# Minibinder design against a DUF4219 domain-containing protein

The target is a DUF4219 domain-containing protein from Spodoptera exigua, possibly a single domain of it.

Target sequence: MTTSSNGPYTMEKLKGTENYSTWKFSMKMVLIHEELWEYVEQETSDDKKGNKALARIALSVQPSVIPYIRTAKSAYEAWNNLKKKDVRRQRSMQKTRLTQEFVWN

Starting minibinder sequence: MFKKHVSLLKALAEKAKKQNPEIADEAIDMLDEGEEDEDSYEDRKNVYNFIKKVLRVLAKGLTGKNKKYILDILDDLEDDQ

The predicted pose of the binder on its target:
């Protein structure tokens, strides 16, 4: 098995609301380490670095999350799409005190 | 997992060595001690407090963009309480 990666990139992939906070924290650290975070925190004109940052985010999520990233035209947009989805799911879950059916399906 | 967070923080501390080797070594020492006492970090609140402590040490000795990014991570962790 080739473990030639020198970076600490064995982080848990984003599954949904249940691990978003941990994923966000870890992904931000990875992006900072790779000097890509500035292309995620704001829109930029550097398509090469921006596309690399977007690809990095896409590689860190489970397949069920990919559709939310594919609609994004930039790493900034992708990051904010995931943030918006988490906020809406949390508010929906708070309004339904007897629900067991609010999961990412 | 605690170990995965420690590994990532070590990577950030190694990056900080170029700017401030003394503060980076302090952060790495803290991370090594945390790994030896891993049983103390079964509680998620204790894990987050440890991570914040290490990040504050790094931020103290860094400047510019590196400091800004560490402080941004700290803000995220404060909001998740």
């Amino acid at each position: 098995m080739t473990t030639s990666s020198n970076g600490p990139y064995t982080m848990e992939k984003l599954k949904g609301t249940e691990n978003y906070s941990t994923w966000k924290f870890s992904m931000k650290m990875v992006l900072i380490h790779e000097e890509l975070w500035e292309y995620v925190e704001q829109e930029t004109s550097d398509d090469k670095k921006g596309n690399k940052a977007l690809a990095r985010i896409a590689l860190s999520v489970q397949p069920s999350v990919i559709p939310y990233i594919r609609t994004a035209k930039s790493a900034y947009e992708a990051w904010n799409n995931l943030k918006k989805k988490d906020v809406r799911r949390q508010r929906s879950m708070q309004k339904t005190r007897l629900t067991q059916e609010f999961v990412w399906n | 997992m605690f170990k995965k967070h420690v590994s990532l923080l070590k990577a950030l501390a190694e990056k900080a060595k170029k700017q401030n080797p003394e503060i980076a070594d302090e952060a790495i020492d803290m991370l090594d001690e945390g790994e030896e006492d891993e049983d103390s970090y079964e509680d998620r609140k204790n894990v987050y407090n440890f991570i914040k402590k290490v990040l504050r040490v790094l931020a103290k000795g860094l400047t510019g963009k590196n400091k800004k990014y560490i402080l941004d991570i700290l803000d995220d962790l404060e909001d998740d309480q």

All structures and binding outcomes here come from computed models of the complex, not from measurement.

## Helix 4 and the charged target residues

Trial 1 mutates binder Asp76 to Gln. The aspartate, on helix 4, lies against target Lys24 and forms a salt bridge with target Lys28. The variant is predicted to underperform the starting design, which remains the reference, meaning the best design so far. No reliable pose emerges. A likely reason is that a neutral amide cannot replace a negative charge beside these lysines.

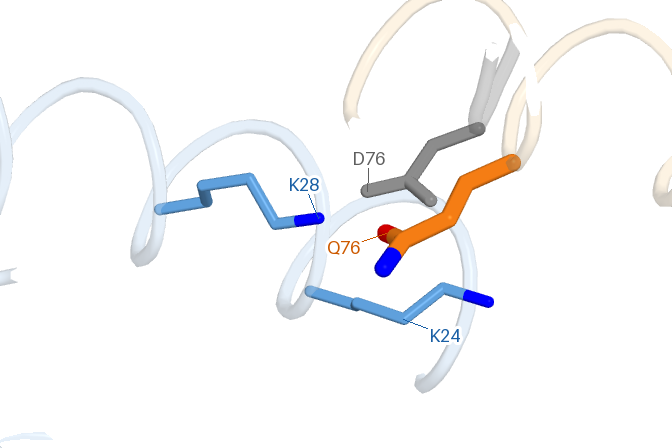
Binder Asp76 to Gln, with the old side chain in gray, the new one in orange, and target Lys24 and Lys28 in blue. Dashes in these pictures mark polar contacts in a single prediction; the discussion ignores those that don't recur across predictions.

Trial 2 mutates binder Tyr69 to Asp and Asp72 to Ser. The tyrosine touches target Ile32 and Trp37 and hydrogen bonds to target Glu41, while Asp72 sits near that same acidic residue. The binder bearing both mutations outperforms the reference in the prediction and replaces it. Ser72 hydrogen bonds to target Lys28, partly through backbone. Asp69 touches target Ile32 but brings its own negative charge near target Glu41, which loses its salt bridge to binder Lys68. Trading repulsion for hydrogen bonding at position 72 may explain the gain, although neither mutation is tested alone.

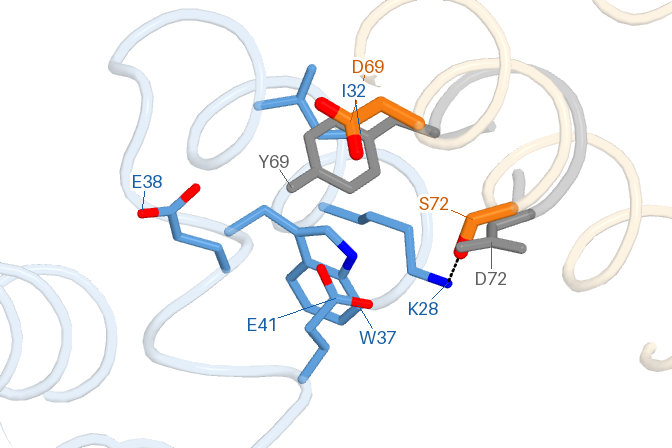
Binder Tyr69 to Asp and Asp72 to Ser, with target Lys28, Ile32, Trp37, Glu38 and Glu41.

Trial 3 applies binder Asp76 to Gln to the new reference, where the aspartate still touches target Lys24 and pairs with target Lys28. This yields a binder expected to grip the target less firmly, and the mutation is dropped. Again the pose is uncertain. The same result in both backgrounds supports a need for negative charge here.

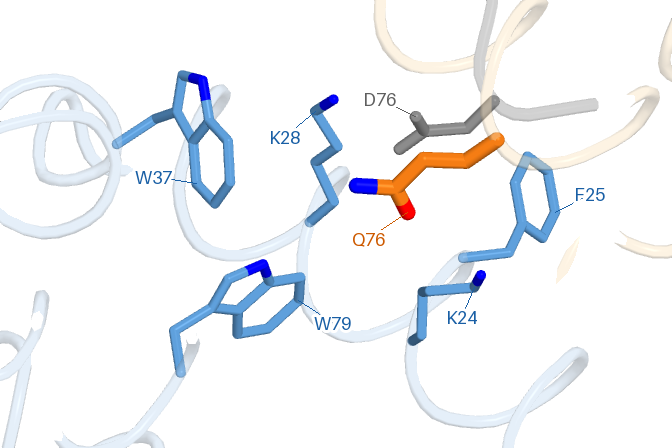
Binder Asp76 to Gln, with target Lys24, Phe25, Lys28, Trp37 and Trp79.

## The leucines facing target Met29 and Phe25

Trial 4 mutates binder Leu8 to Gly. This helix 1 leucine rests on target Tyr9, Met29 and Val30. Should the mutation be made, recognition of the target is predicted to deteriorate, so Leu8 stays. The model cannot place the variant with confidence. Glycine probably removes useful hydrophobic packing and may also loosen the helix.

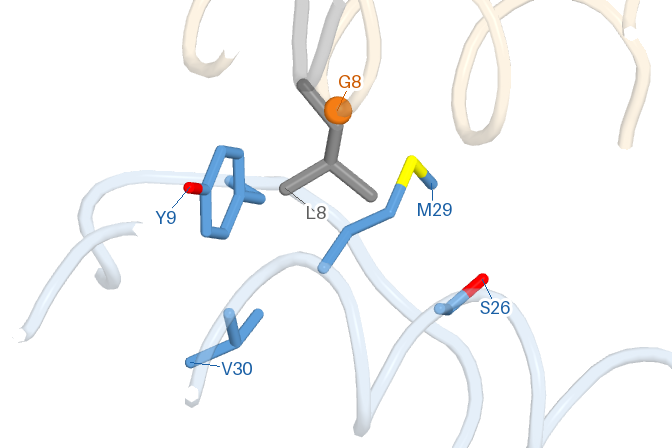
Binder Leu8 to Gly, with target Tyr9, Ser26, Met29 and Val30.

Trial 5 mutates binder Leu12 to Gly and Leu77 to Phe. Leu12, on helix 1, contacts target Met29, Ile32 and His33, and Leu77, on helix 4, contacts target Phe25. Introduced into this binder, the pair is a large setback for predicted binding and is discarded. There is no dependable pose to inspect. A cavity at position 12, crowding at position 77, or both could be responsible.

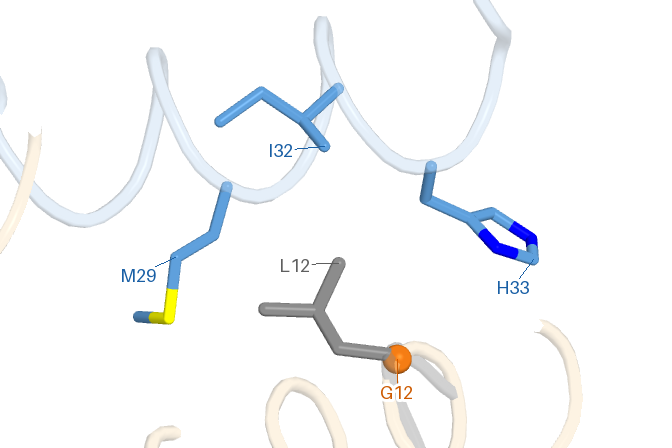
Binder Leu12 to Gly, with the variant laid onto the earlier design's pose beside target Met29, Ile32 and His33.

## Helix 4 along target Lys28 and Ile32

Trial 6 mutates binder Ser72 to Asn, replacing a hydrogen bond partner of target Lys28. With asparagine in place, computed binding falls, and the reference keeps serine. Asn72 still hydrogen bonds to target Lys28, but the backbone bond disappears. Elsewhere, binder Lys15 reaches target Ile32 and binder Lys68 regains its salt bridge with target Glu41. These gains evidently do not compensate, perhaps because the larger side chain fits less well beside the target lysine.

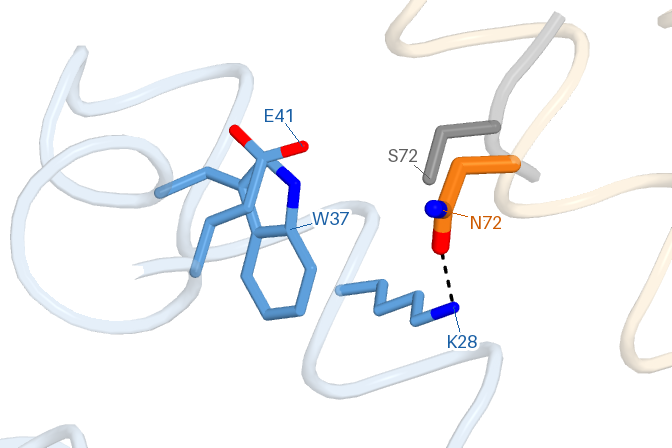
Binder Ser72 to Asn, with target Lys28, Trp37 and Glu41.

Trial 7 mutates binder Asp69 to Ile and Ile73 to Val. Asp69 touches target Ile32 near target Glu41, and Ile73 nestles among target Lys28, Met29 and Ile32. The variant is predicted to underperform the reference by a wide margin, and neither mutation is kept. Its placement on the target is unresolved. Shortening residue 73 may leave a gap in the central packing, and isoleucine may suit the charged surroundings of position 69 poorly, but the effects cannot be separated.

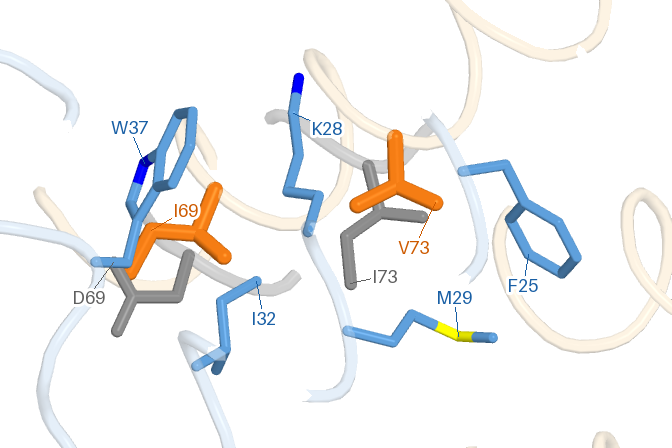
Binder Ile73 to Val and Asp69 to Ile, with target Phe25, Lys28, Met29, Ile32 and Trp37.

Trial 8 mutates binder Asp69 to Asn, neutralizing the side chain that sits on target Ile32 close to target Glu41. The binder bearing it performs about like the reference in the model, so Asp69 stays. Asn69 keeps the contact with target Ile32 without the repulsion, and binder Lys65 gains a salt bridge with target Glu38. Since these changes bring no clear benefit, the charge at position 69 seems to matter little.

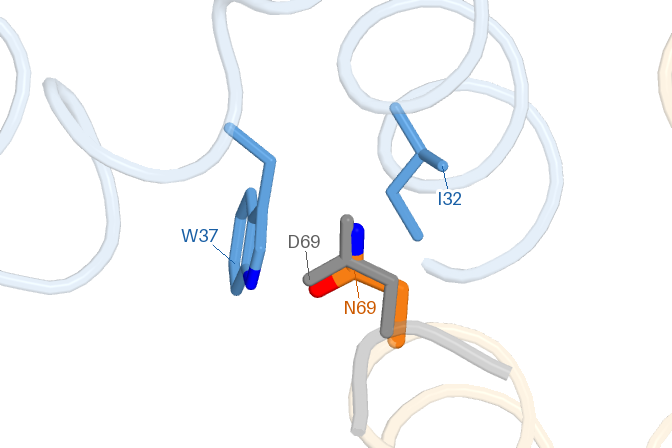
Binder Asp69 to Asn, with target Ile32 and Trp37.

## Around target Thr22 and Phe25

Trial 9 mutates binder Arg44 to Leu. The arginine, on helix 3, only grazes target Thr22. The mutation yields a binder predicted to hold the target far less firmly, and it is rejected. No trustworthy pose results, and so slight a contact does not explain so large a loss. The arginine may instead support the binder's own fold.

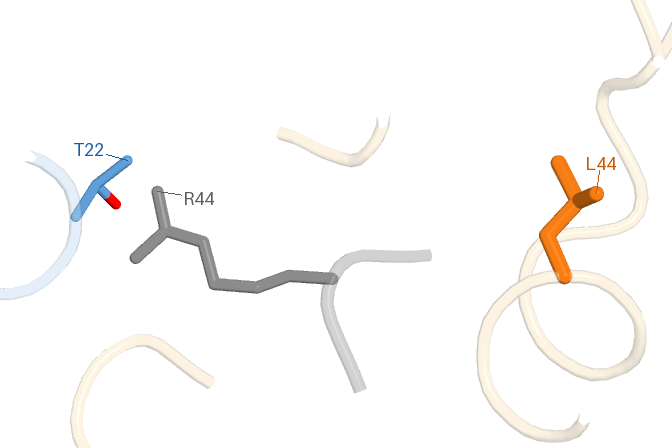
Binder Arg44 to Leu, with the variant laid onto the earlier design's pose near target Thr22.

Trial 10 mutates binder Leu77 to Val, shortening a helix 4 side chain that leans on target Phe25. With this change, recognition of the target is expected to improve, and the variant becomes the reference. Val77 still touches target Phe25, and binder Asp76 and Asp80 now reach the ring too. The smaller hydrophobic residue probably lets this stretch of helix settle more closely around it.

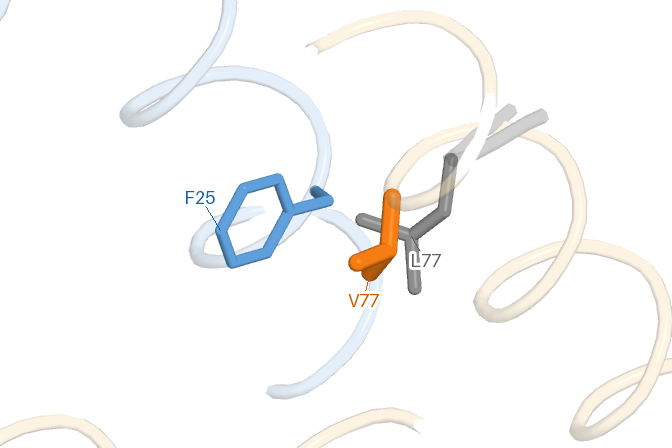
Binder Leu77 to Val, with target Phe25.

## Helix 1 and target His33

Trial 11 mutates binder Ala11 to Leu, at a position that touches target His33. The mutation is roughly neutral for predicted binding and is not carried forward. Leu11 keeps that contact and extends to target Tyr9, while binder Leu12 loses touch with target His33. The gain and the loss plausibly cancel.

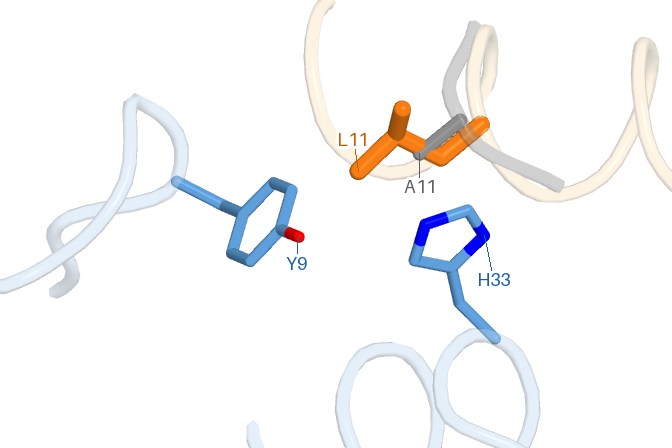
Binder Ala11 to Leu, with target Tyr9 and His33.

Trial 12 mutates binder Leu12 to Phe. The leucine fits against target Met29, Ile32 and His33. With phenylalanine in place, modelled binding falls sharply, and the reference stands. The ring meets the same target residues, but surrounding contacts shift. Binder Lys15 leaves target His33 and pairs with target Glu35, and binder Ile73 reaches target Phe25. Binder Leu8 loses target Ser26, and binder Lys65 loses a salt bridge with target Glu41. Changes across both helices suggest that the bulky ring disturbs how the whole binder sits.

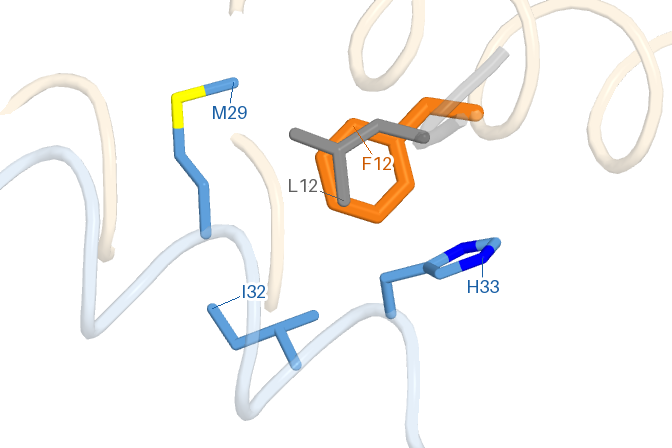
Binder Leu12 to Phe, with target Met29, Ile32 and His33.

Trial 13 mutates binder Lys4 to Ala and Leu12 to Met. Lys4 lies along target loop residues Thr10 and Met11, and Leu12 covers target Met29, Ile32 and His33. The variant greatly underperforms the reference in the prediction and is set aside. Ala4 retains only target Thr10, and Met12 merely brushes target Met29 and His33. Binder His5 loses target Phe25, binder Leu8 shifts from target Ser26 to target Val30 and His33, and binder Lys15 swaps its packing on that histidine for a hydrogen bond to its backbone. Looser packing at either mutated position could account for the loss.

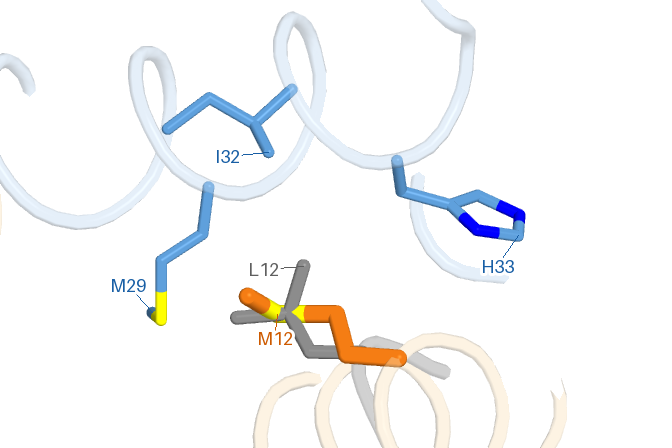
Binder Leu12 to Met, with target Met29, Ile32 and His33.

Trial 14 mutates binder Ala11 to Tyr, putting an aromatic ring where a methyl group meets target His33. The binder bearing it is computed to do worse than the reference, so alanine stays. Tyr11 touches target His33 and binder Leu8 gains target Val30, but binder Leu12 and Lys15 both lose the histidine. Tyrosine appears to displace its neighbours more than leucine does at this position.

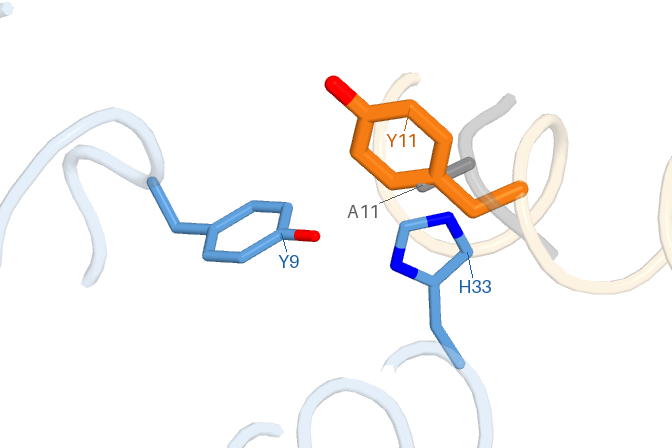
Binder Ala11 to Tyr, with target Tyr9 and His33.

## Helices 3 and 4 along target Ser21 to Lys28

Trial 15 mutates binder Ser72 to Val. In the current reference, the serine hydrogen bonds to target Lys28. Valine yields a binder predicted to grip less firmly and is not retained. It rests against target Lys28 and Trp37 without the hydrogen bond. Binder Ile73 gains target Phe25, but binder Leu8 loses target Ser26 and binder Leu12 loses target Met29 and Ile32. Together with the asparagine result, this suggests that position 72 needs to be both small and polar.

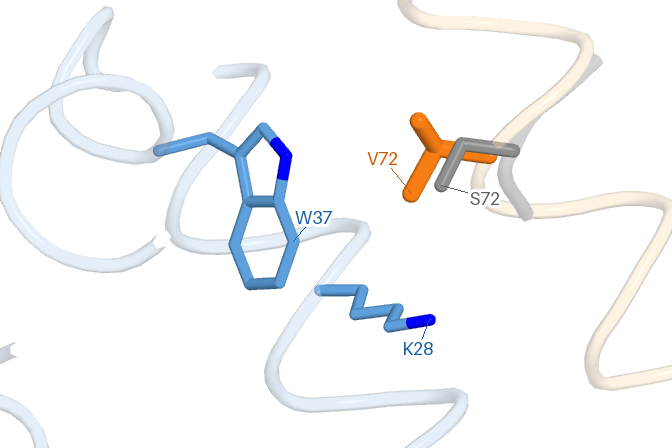
Binder Ser72 to Val, with target Lys28 and Trp37.

Trial 16 mutates binder Arg44 to Leu in the reference that now carries Val77. The arginine still makes only marginal contact with target Thr22. Should leucine replace it, recognition is predicted to deteriorate severely, so Arg44 remains. Once more the model finds no convincing pose. The contacts offer no explanation, and a role within the binder remains conjecture.

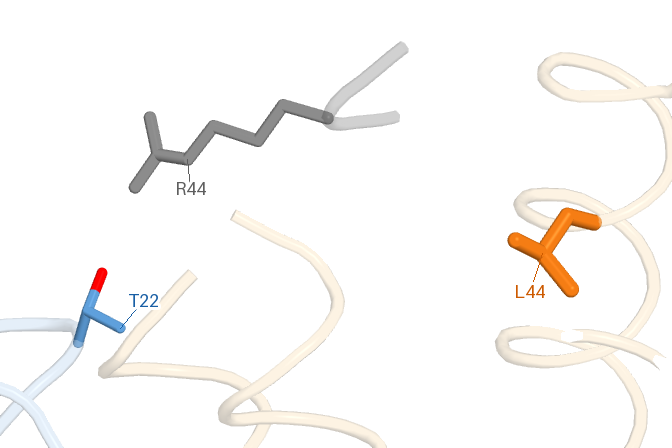
Binder Arg44 to Leu, with the variant superimposed on the earlier design's pose beside target Thr22.

Trial 17 mutates binder Asp80 to Ala, near the end of helix 4. The aspartate touches target Ser21 and Phe25 and hydrogen bonds to that serine. Introduced into this binder, the mutation is a large improvement for predicted binding and gives the new reference. Ala80 still touches both residues, without the hydrogen bond. Stripping water from a carboxylate beside an aromatic ring probably costs more than that bond returns, whereas alanine is nonpolar and also favors a helix.

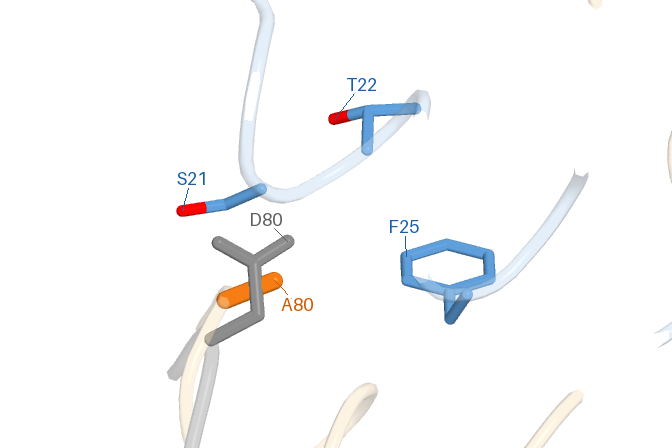
Binder Asp80 to Ala, with target Ser21, Thr22 and Phe25.

## The whole interface

The best design overall carries Tyr69 to Asp, Asp72 to Ser, Leu77 to Val and Asp80 to Ala. It is predicted to bind far better than the starting design, and its interface is modelled with confidence.

Final sequence: MFKKHVSLLKALAEKAKKQNPEIADEAIDMLDEGEEDEDSYEDRKNVYNFIKKVLRVLAKGLTGKNKKDILSILDDVEDAQ

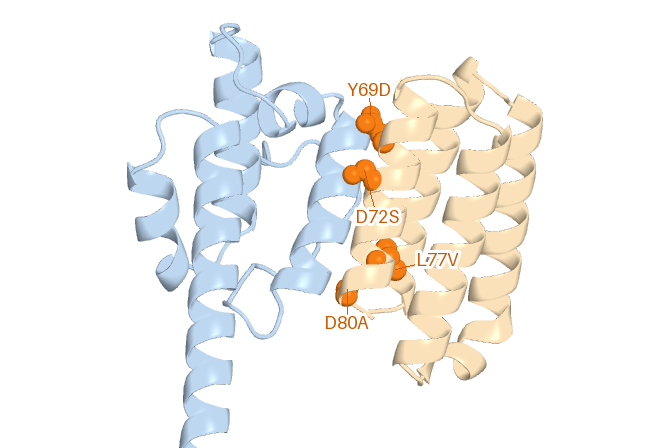
The whole final complex, with the target in pale blue, the binder in pale orange, and side chains that differ from the start as orange spheres.

The predictions favor closely fitted aliphatic side chains over the target helix that carries Met29, Val30, Ile32 and His33. Binder Leu8, Leu12 and Ile73 supply them, although position 73 is only varied alongside another mutation. Target Phe25 is surrounded by binder His5, Tyr48, Ile51 and the end of helix 4, where the models prefer compact nonpolar residues: valine at 77 and alanine at 80.

Beside this hydrophobic surface, the predictions favor an aspartate at binder position 76 to pair with target Lys24 and Lys28, and a small hydrogen bonding serine at binder position 72. Binder position 69 accepts aspartate or asparagine, and position 11 accepts alanine or leucine.

On the binder, the predictions argue against glycine at 8, aromatic bulk at 11 or 12, asparagine or valine at 72, a neutral amide at 76 and a carboxylate at 80. They also favor keeping binder Arg44, even though it makes little contact with the target.